# Changing a nanobody against a Panacea domain protein

The target is an antitoxin SocA-like Panacea domain-containing protein from Bacteroidales.

Target sequence: MSKLTSLDYADLINWIAYNKYGVLLNKTQMQKILYICYGVFLAENGNRLFEDDSPKAWPFGPVFPRVNKRFVPEVPPSSFNKEKEEEFLSQKEALRVVFDTVKKFHKYSAKTLSEWSHLPEGPWSKTIYGEDGSKKEIQWNQVIPDKLIADYFSKSSR

Starting nanobody, numbered sequentially rather than by an antibody scheme: DVQLVESGGGLVQPGGSLRLSCAASGFTVSTSSMGWFRQAPGKEREFIGAIISKEGFIYYAVSEKGRFTISRDNSKNTLYLQMNSLRPEDTAVYYCAALRYTEDDVSDPGAYAYWGQGTLVTVSS

The predicted pose of the binder on its target:
Amino acid sequence: MSKLTSLDYADLINWIAYNKYGVLLNKTQMQKILYICYGVFLAENGNRLFEDDSPKAWPFGPVFPRVNKRFVPEVPPSSFNKEKEEEFLSQKEALRVVFDTVKKFHKYSAKTLSEWSHLPEGPWSKTIYGEDGSKKEIQWNQVIPDKLIADYFSKSSR
Amino acid sequence: DVQLVESGGGLVQPGGSLRLSCAASGFTVSTSSMGWFRQAPGKEREFIGAIISKEGFIYYAVSEKGRFTISRDNSKNTLYLQMNSLRPEDTAVYYCAALRYTEDDVSDPGAYAYWGQGTLVTVSS
Repeated sequence: MSKLTSLDYADLINWIAYNKYGVLLNKTQMQKILYICYGVFLAENGNRLFEDDSPKAWPFGPVFPRVNKRFVPEVPPSSFNKEKEEEFLSQKEALRVVFDTVKKFHKYSAKTLSEWSHLPEGPWSKTIYGEDGSKKEIQWNQVIPDKLIADYFSKSSR
Repeated sequence: DVQLVESGGGLVQPGGSLRLSCAASGFTVSTSSMGWFRQAPGKEREFIGAIISKEGFIYYAVSEKGRFTISRDNSKNTLYLQMNSLRPEDTAVYYCAALRYTEDDVSDPGAYAYWGQGTLVTVSS
């Protein structure tokens, strides 16, 4: 039902990181934090945080290409307009997930988050190498399936 | 100054092979993300594949299925495209390019800051 997009949630992540924790995120940190938000919400609620994009298996981990194109790293965020703010406030579970995720992960470096996203049991690695770990011909921009993401983040919530 | 120079194009018969070279100056190929594109007459520039940063991950366009191989020789600061089993529809100007940022959408020509002048490949009987 929500009309909020991947771009809106990236803006929210950037806003929280800066205004609550004094952190200016780089592109890799933004992408990995957004990916965690996406995965936790999917696992807990059974539906997508947003519908306009899905994670793709890029070399340094999962990436949302629309956010990659728009996000200007290490710049203070713009404020939200009233209509957007009200739309977020109507999405209680999404907000909780995003605020909790930024709180927990704003302190991790891009390197640490990228290395974490490459773990062999994780969705990125299973997409790139297959679930049995064998090497495959690598195609650009492979979609990381929601099933792999949901399964992984369901176990992580324990 | 950054410069990319392609070579190795020419006329080849169907089923033939060519190896294209992209000699780089003004930056280091071994630590850069670089791609190959082609443009047939009257068509948009088409992504072939890319090699990413120091680790050298190689990605190919979804449509590309194993006839072309990307490699590089760090000692010669040169990127290569080996093309096998060539067909008339492979006739195009072939370009190498370097990404503006190490991580970006390698399939988007707009993500590339530096381009070679291109080398013509003609596949004809």

Every structure and binding outcome here is computed, not measured.

## Step 1

Q: Is I52Q with D104W an upgrade?

A: No, a large predicted downgrade. In the starting binder, CDR2's Ile52 rests against target Pro59, and CDR3's Asp104 hydrogen-bonds to target Asn68. Glutamine makes the first site polar, and tryptophan may crowd the second. The variant has no reliable pose, so these explanations are inferences.

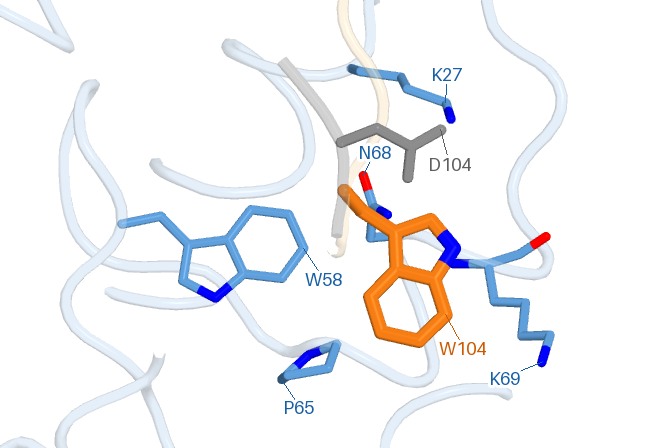
D104W overlaid on the earlier pose, with the old side chain gray, the new one orange, and target residues including Trp58 and Asn68 blue. Throughout, dashed lines are the polar contacts of just the one model drawn; the description keeps to bonds found in a majority of the models.

## Step 2

Q: Is the D104N, V106L variant predicted to be the better binder?

A: No, predicted far worse. Both CDR3 changes look mild: asparagine removes the charge from the partner of target Asn68, and leucine adds one carbon against target Trp140. Yet the binder can no longer be placed with confidence, suggesting that charge, fit or both matter here.

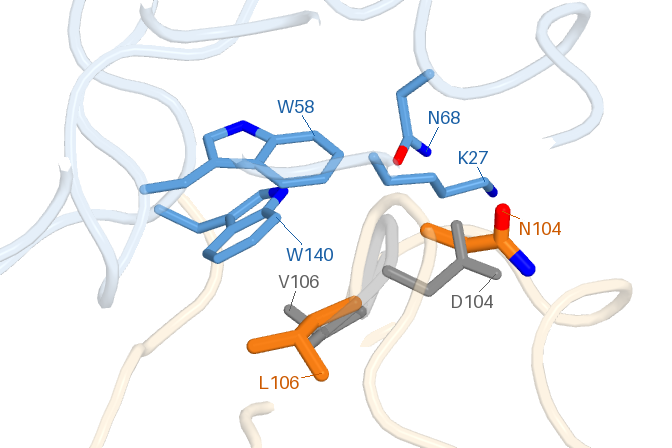
D104N and V106L on the earlier pose, near target Asn68 and Trp140.

## Step 3

Q: Suppose we might order the I52Y, D105I, V106F variant. Should it bind better or worse than the best design so far?

A: Worse; predicted binding drops sharply, with no dependable pose. Bulky rings replace the smaller side chains touching target Pro59 and Trp140. In CDR3, Asp105 lies against target Trp58 and hydrogen-bonds to Trp140, a bond isoleucine's side chain cannot make.

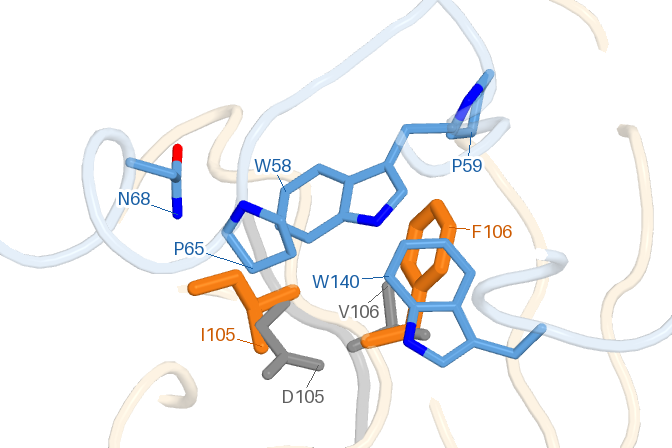
D105I and V106F on the earlier pose, near target Trp58 and Trp140.

## Step 4

Q: Would you estimate that Y59P with E103W improves, impairs or maintains binding?

A: It likely impairs it severely, and no convincing complex emerges. CDR2's Tyr59 spans target Pro59, Ile138 and Trp140; proline removes that broad surface and may distort the strand. Tryptophan also adds bulk where CDR3's Glu103 meets target Phe60, so either change could be responsible.

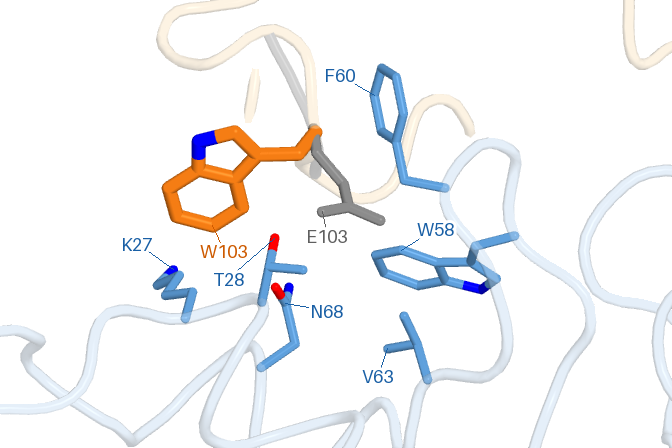
E103W on the earlier pose, near target Trp58 and Phe60.

## Step 5

Q: Could you say whether T102V, E103W and D104Q together are favourable?

A: No, strongly unfavourable in the prediction. The binder's Thr102 and Glu103 both touch target Phe60, while its Asp104 bonds to target Asn68. This stretch of CDR3 becomes bulkier and loses its negative charges, but the pose is too uncertain to show which matters.

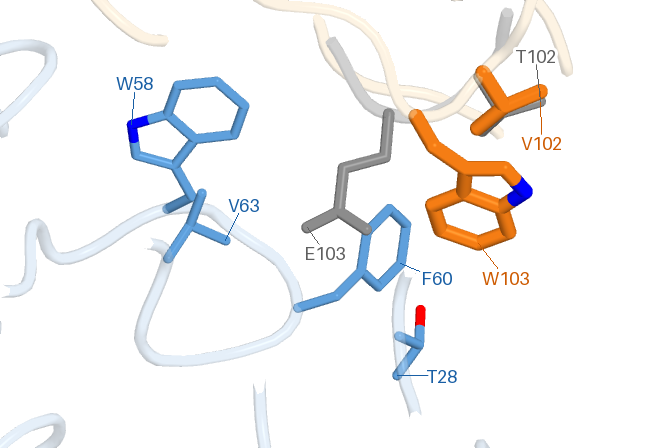
E103W and T102V on the earlier pose, near target Phe60 and Val63.

## Step 6

Q: Would Y59Q, D105I and V106M be a gain or a loss for binding?

A: A large predicted loss, without a trustworthy pose. All three original binder residues contact target Trp140, so replacing them together plausibly dismantles the surface that holds its ring. The starting nanobody remains the best design so far.

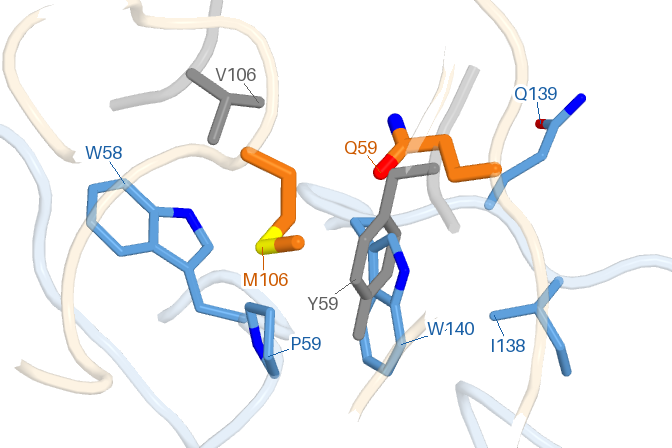
Y59Q and V106M with target Pro59, Ile138 and Trp140.

## Step 7

Q: Is the combination of E55N, T102G and E103L an upgrade?

A: Yes, a predicted upgrade, and all three changes carry forward. CDR2's Glu55 has no steady contact, whereas Asn55 grazes target Lys136. In CDR3, Gly102 and Leu103 only brush target Phe60, which their predecessors lean on, and Asp104 and Asp105 lose their hydrogen bonds to target Asn68 and Trp140.

The gains lie elsewhere: binder Phe57 settles against target Lys136 and Ile138, and binder Ile58 forms a backbone-to-backbone hydrogen bond with Lys136. Perhaps a more flexible CDR3 lets CDR2 sit closer, though no single change can take the credit.

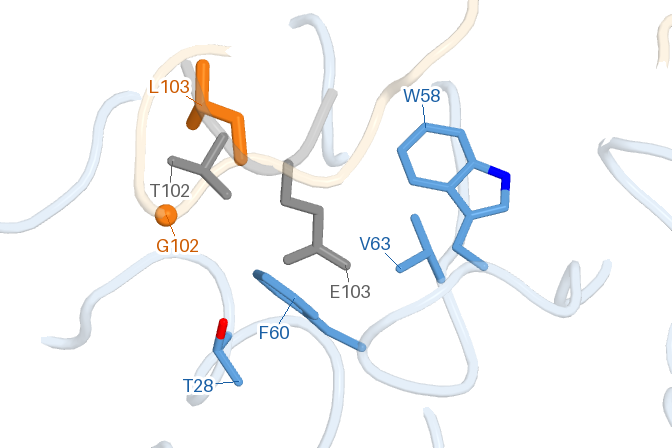
E103L and T102G with target Trp58 and Phe60.

## Step 8

Q: Is the F57D, D105A, V106Y variant predicted to be the better binder?

A: No, predicted far worse, with no secure pose. The binder gives up Phe57's ring against target Tyr129, Lys136 and Ile138. Meanwhile, alanine shortens the side chain touching target Trp58, and tyrosine enlarges the one touching Trp140. With both loops disturbed, we cannot assign the blame.

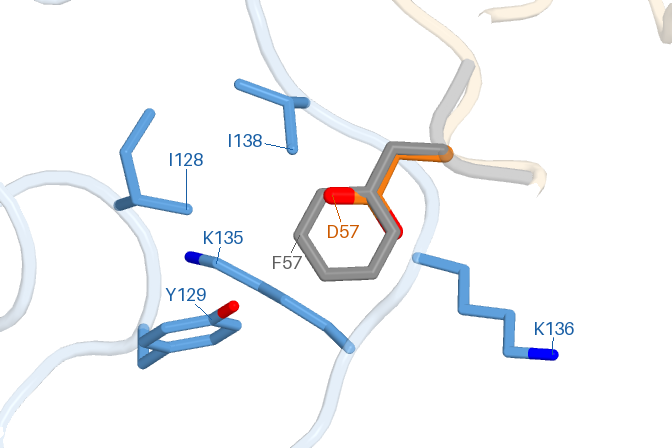
F57D on the earlier pose, near target Tyr129, Lys136 and Ile138.

## Step 9

Q: Before ordering the S32Y, F57I variant, should we expect better or worse binding than the best design so far?

A: Better; predicted binding improves greatly, and both changes are kept. Where binder Phe57 touches target Tyr129, Lys136 and Ile138, Ile57 nestles against the target's helix at Ile128 and Tyr129. Nearby, binder Asn55 gains a backbone hydrogen bond to target Lys136, binder Ile58 meets target Glu137, and binder Tyr59 hydrogen-bonds to the backbone of target Ala57.

The smaller, branched side chain may help CDR2 fit. CDR1's position 32 makes no steady contact before or after, but could contribute indirectly.

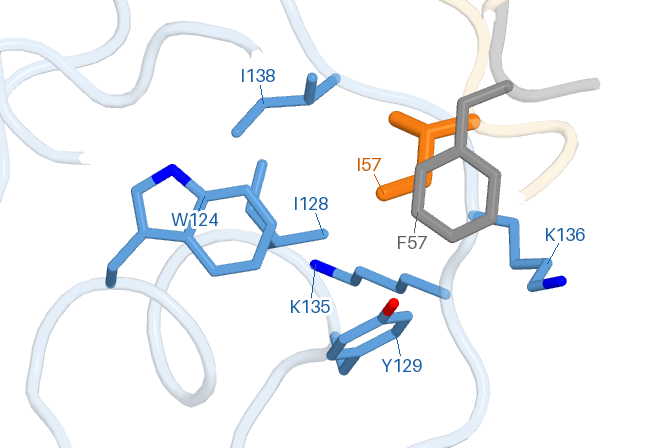
F57I with target Ile128, Tyr129 and Ile138.

## Step 10

Q: What is your estimate for N55Y with Y59Q: does it improve, impair or maintain binding?

A: It likely impairs it greatly, leaving the pose unresolved. Binder Tyr59 contacts target Pro59, Ile128, Ile138 and Trp140 and bonds to Ala57; glutamine probably cannot fill that hydrophobic space. A ring at binder position 55 might also upset the backbone bond to target Lys136.

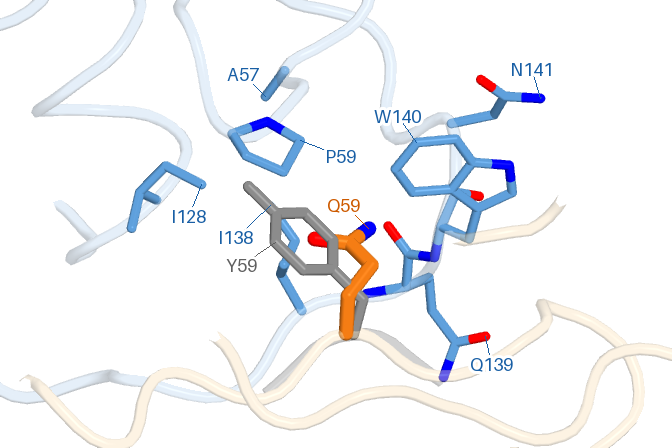
Y59Q on the earlier pose, among target Pro59, Ile128, Ile138 and Trp140.

## Step 11

Q: May I ask whether I57D with L103I is favourable for binding?

A: Yes, predicted favourable, and this becomes the best design so far. Binder Asp57 trades isoleucine's contact with target Ile128 for one with Ile138, stays against Tyr129 and adds a hydrogen bond to it. Binder Ile103, like leucine, only skims target Phe60.

A carboxylate suits a tyrosine hydroxyl, which may outweigh the loss of backbone bonds to target Lys136 and of binder Ile58's contact with target Glu137, though neither change is tested alone. Aspartate at 57 also appears in step 8, so that loss may reflect the accompanying changes or the different background.

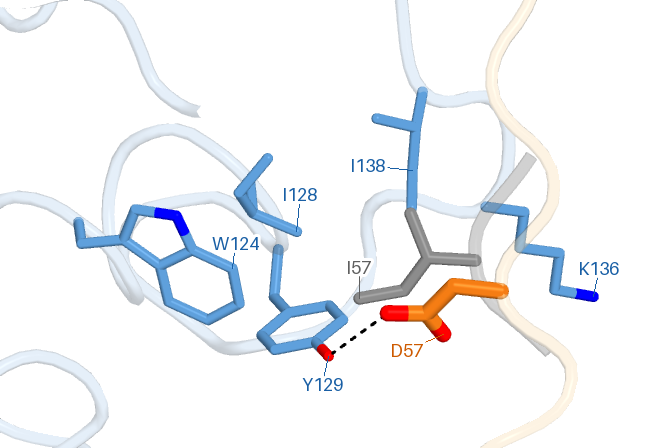
I57D with target Tyr129 and Ile138.

## Step 12

Q: Would Y59P with G102A be a gain or a loss?

A: A heavy predicted loss, and the binder has no clear placement. Proline again removes the aromatic ring lying among target Pro59, Ile128, Ile138 and Trp140. Binder Gly102 hardly reaches target Phe60, although alanine could restrict the shape of CDR3.

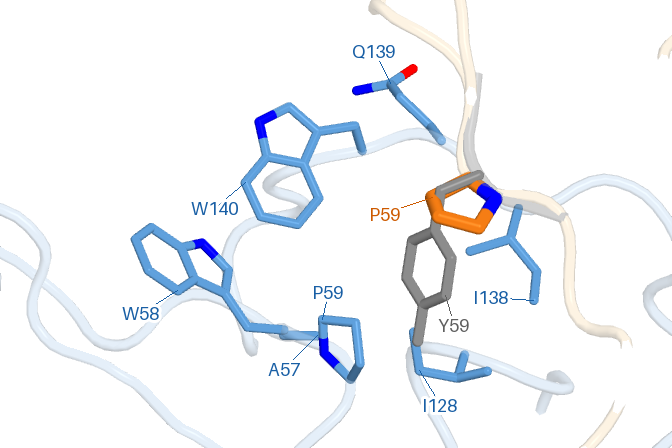
Y59P on the earlier pose, among target Pro59, Ile138 and Trp140.

## Step 13

Q: Do D57Q, Y59L and D104T make an upgrade?

A: No, a steep predicted downgrade, lacking a reliable pose. In the best design so far, Asp104 lies against target Trp58 and Phe60 and hydrogen-bonds to Phe60's backbone, which threonine may not reach. Glutamine alters the length and charge of target Tyr129's partner, and leucine, though hydrophobic, lacks binder Tyr59's flat ring.

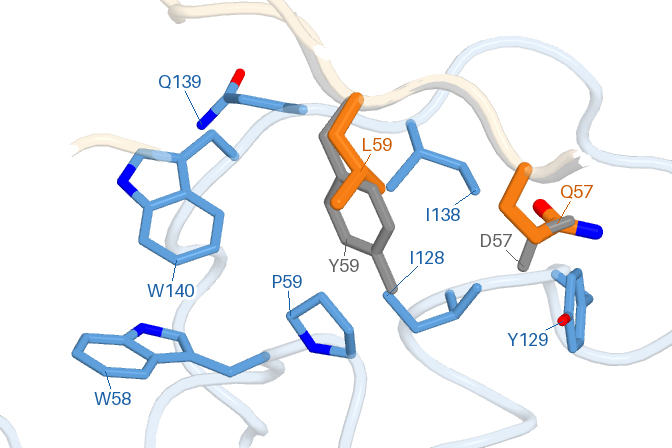
Y59L and D57Q with target Pro59, Tyr129 and Trp140.

## Step 14

Q: Is the Y59R, D105G, S107N variant predicted to bind better?

A: No, predicted far worse, and its new contacts are uncertain. Arginine brings a charge into binder Tyr59's largely hydrophobic surroundings. Glycine deletes the side chain touching target Trp58, and asparagine needs more room than CDR3's Ser107 beside target Trp140. Any of these could hurt.

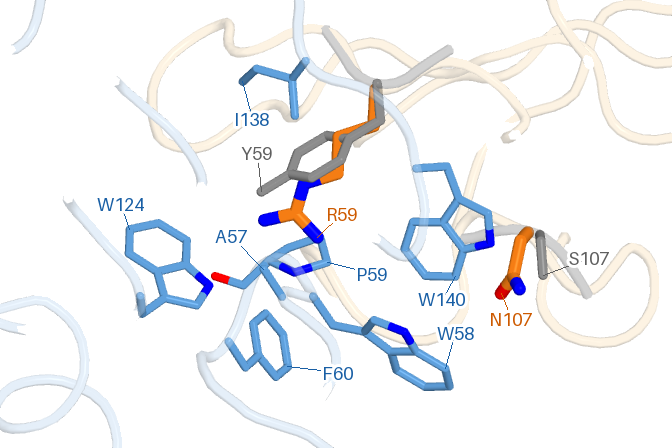
Y59R and S107N on the earlier pose, near target Pro59 and Trp140.

## Step 15

Q: If we order the D57L, D104N variant, should it bind better or worse than the best design so far?

A: Worse; predicted binding falls a long way, with no settled pose. Leucine cannot keep binder Asp57's hydrogen bond to target Tyr129, although hydrophobic isoleucine is accommodated there in step 9. That casts suspicion on asparagine, probably a weaker partner than aspartate for target Phe60's backbone, but the effects are not separated.

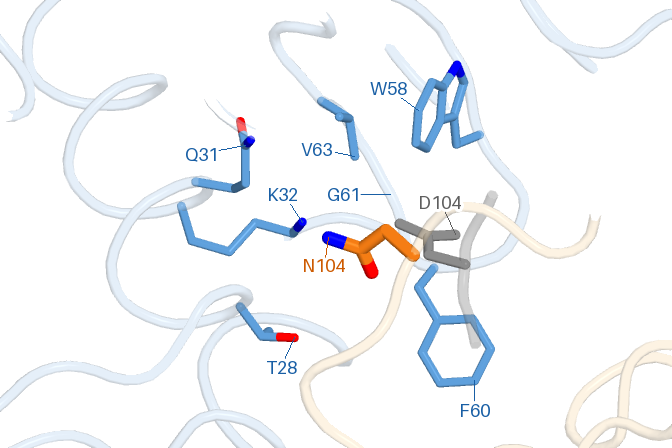
D104N with target Trp58, Phe60 and Gly61.

## What this target wants

The best design overall comes from step 11 and is predicted to bind far better than the start. It carries S32Y, E55N, F57D, T102G and E103I.

Final sequence: DVQLVESGGGLVQPGGSLRLSCAASGFTVSTYSMGWFRQAPGKEREFIGAIISKNGDIYYAVSEKGRFTISRDNSKNTLYLQMNSLRPEDTAVYYCAALRYGIDDVSDPGAYAYWGQGTLVTVSS

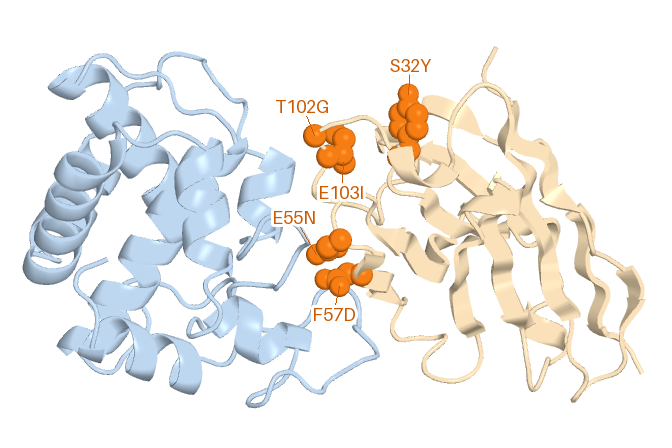
The final complex, with the target pale blue, the binder pale orange, and side chains that differ from the start as orange spheres.

The confidently modelled interface centres on target loops, especially Trp140, which the binder surrounds with Phe47, Tyr59, Val106 and Ser107. The binder's framework adds Tyr60, whose backbone pairs with those of target Ile138 and Trp140, and Val62 against target Gln139.

In CDR2, the predictions favour keeping Ile52 on target Pro59 and aromatic Tyr59 in its hydrophobic surroundings. At binder position 57 they favour a compact side chain facing target Tyr129, with hydrogen-bonding aspartate in the best design. In CDR3, they favour aspartates at 104 and 105 along the target's Trp58 to Phe60 loop, followed by small residues at 106 and 107. Close contact from binder positions 102 and 103 appears dispensable.

The predictions argue against replacing the binder's Tyr59, neutralizing its Asp104 or Asp105, or enlarging its Val106. Every variant that does so fares far worse, though always alongside other changes, so these warnings rest on recurring patterns rather than isolated tests.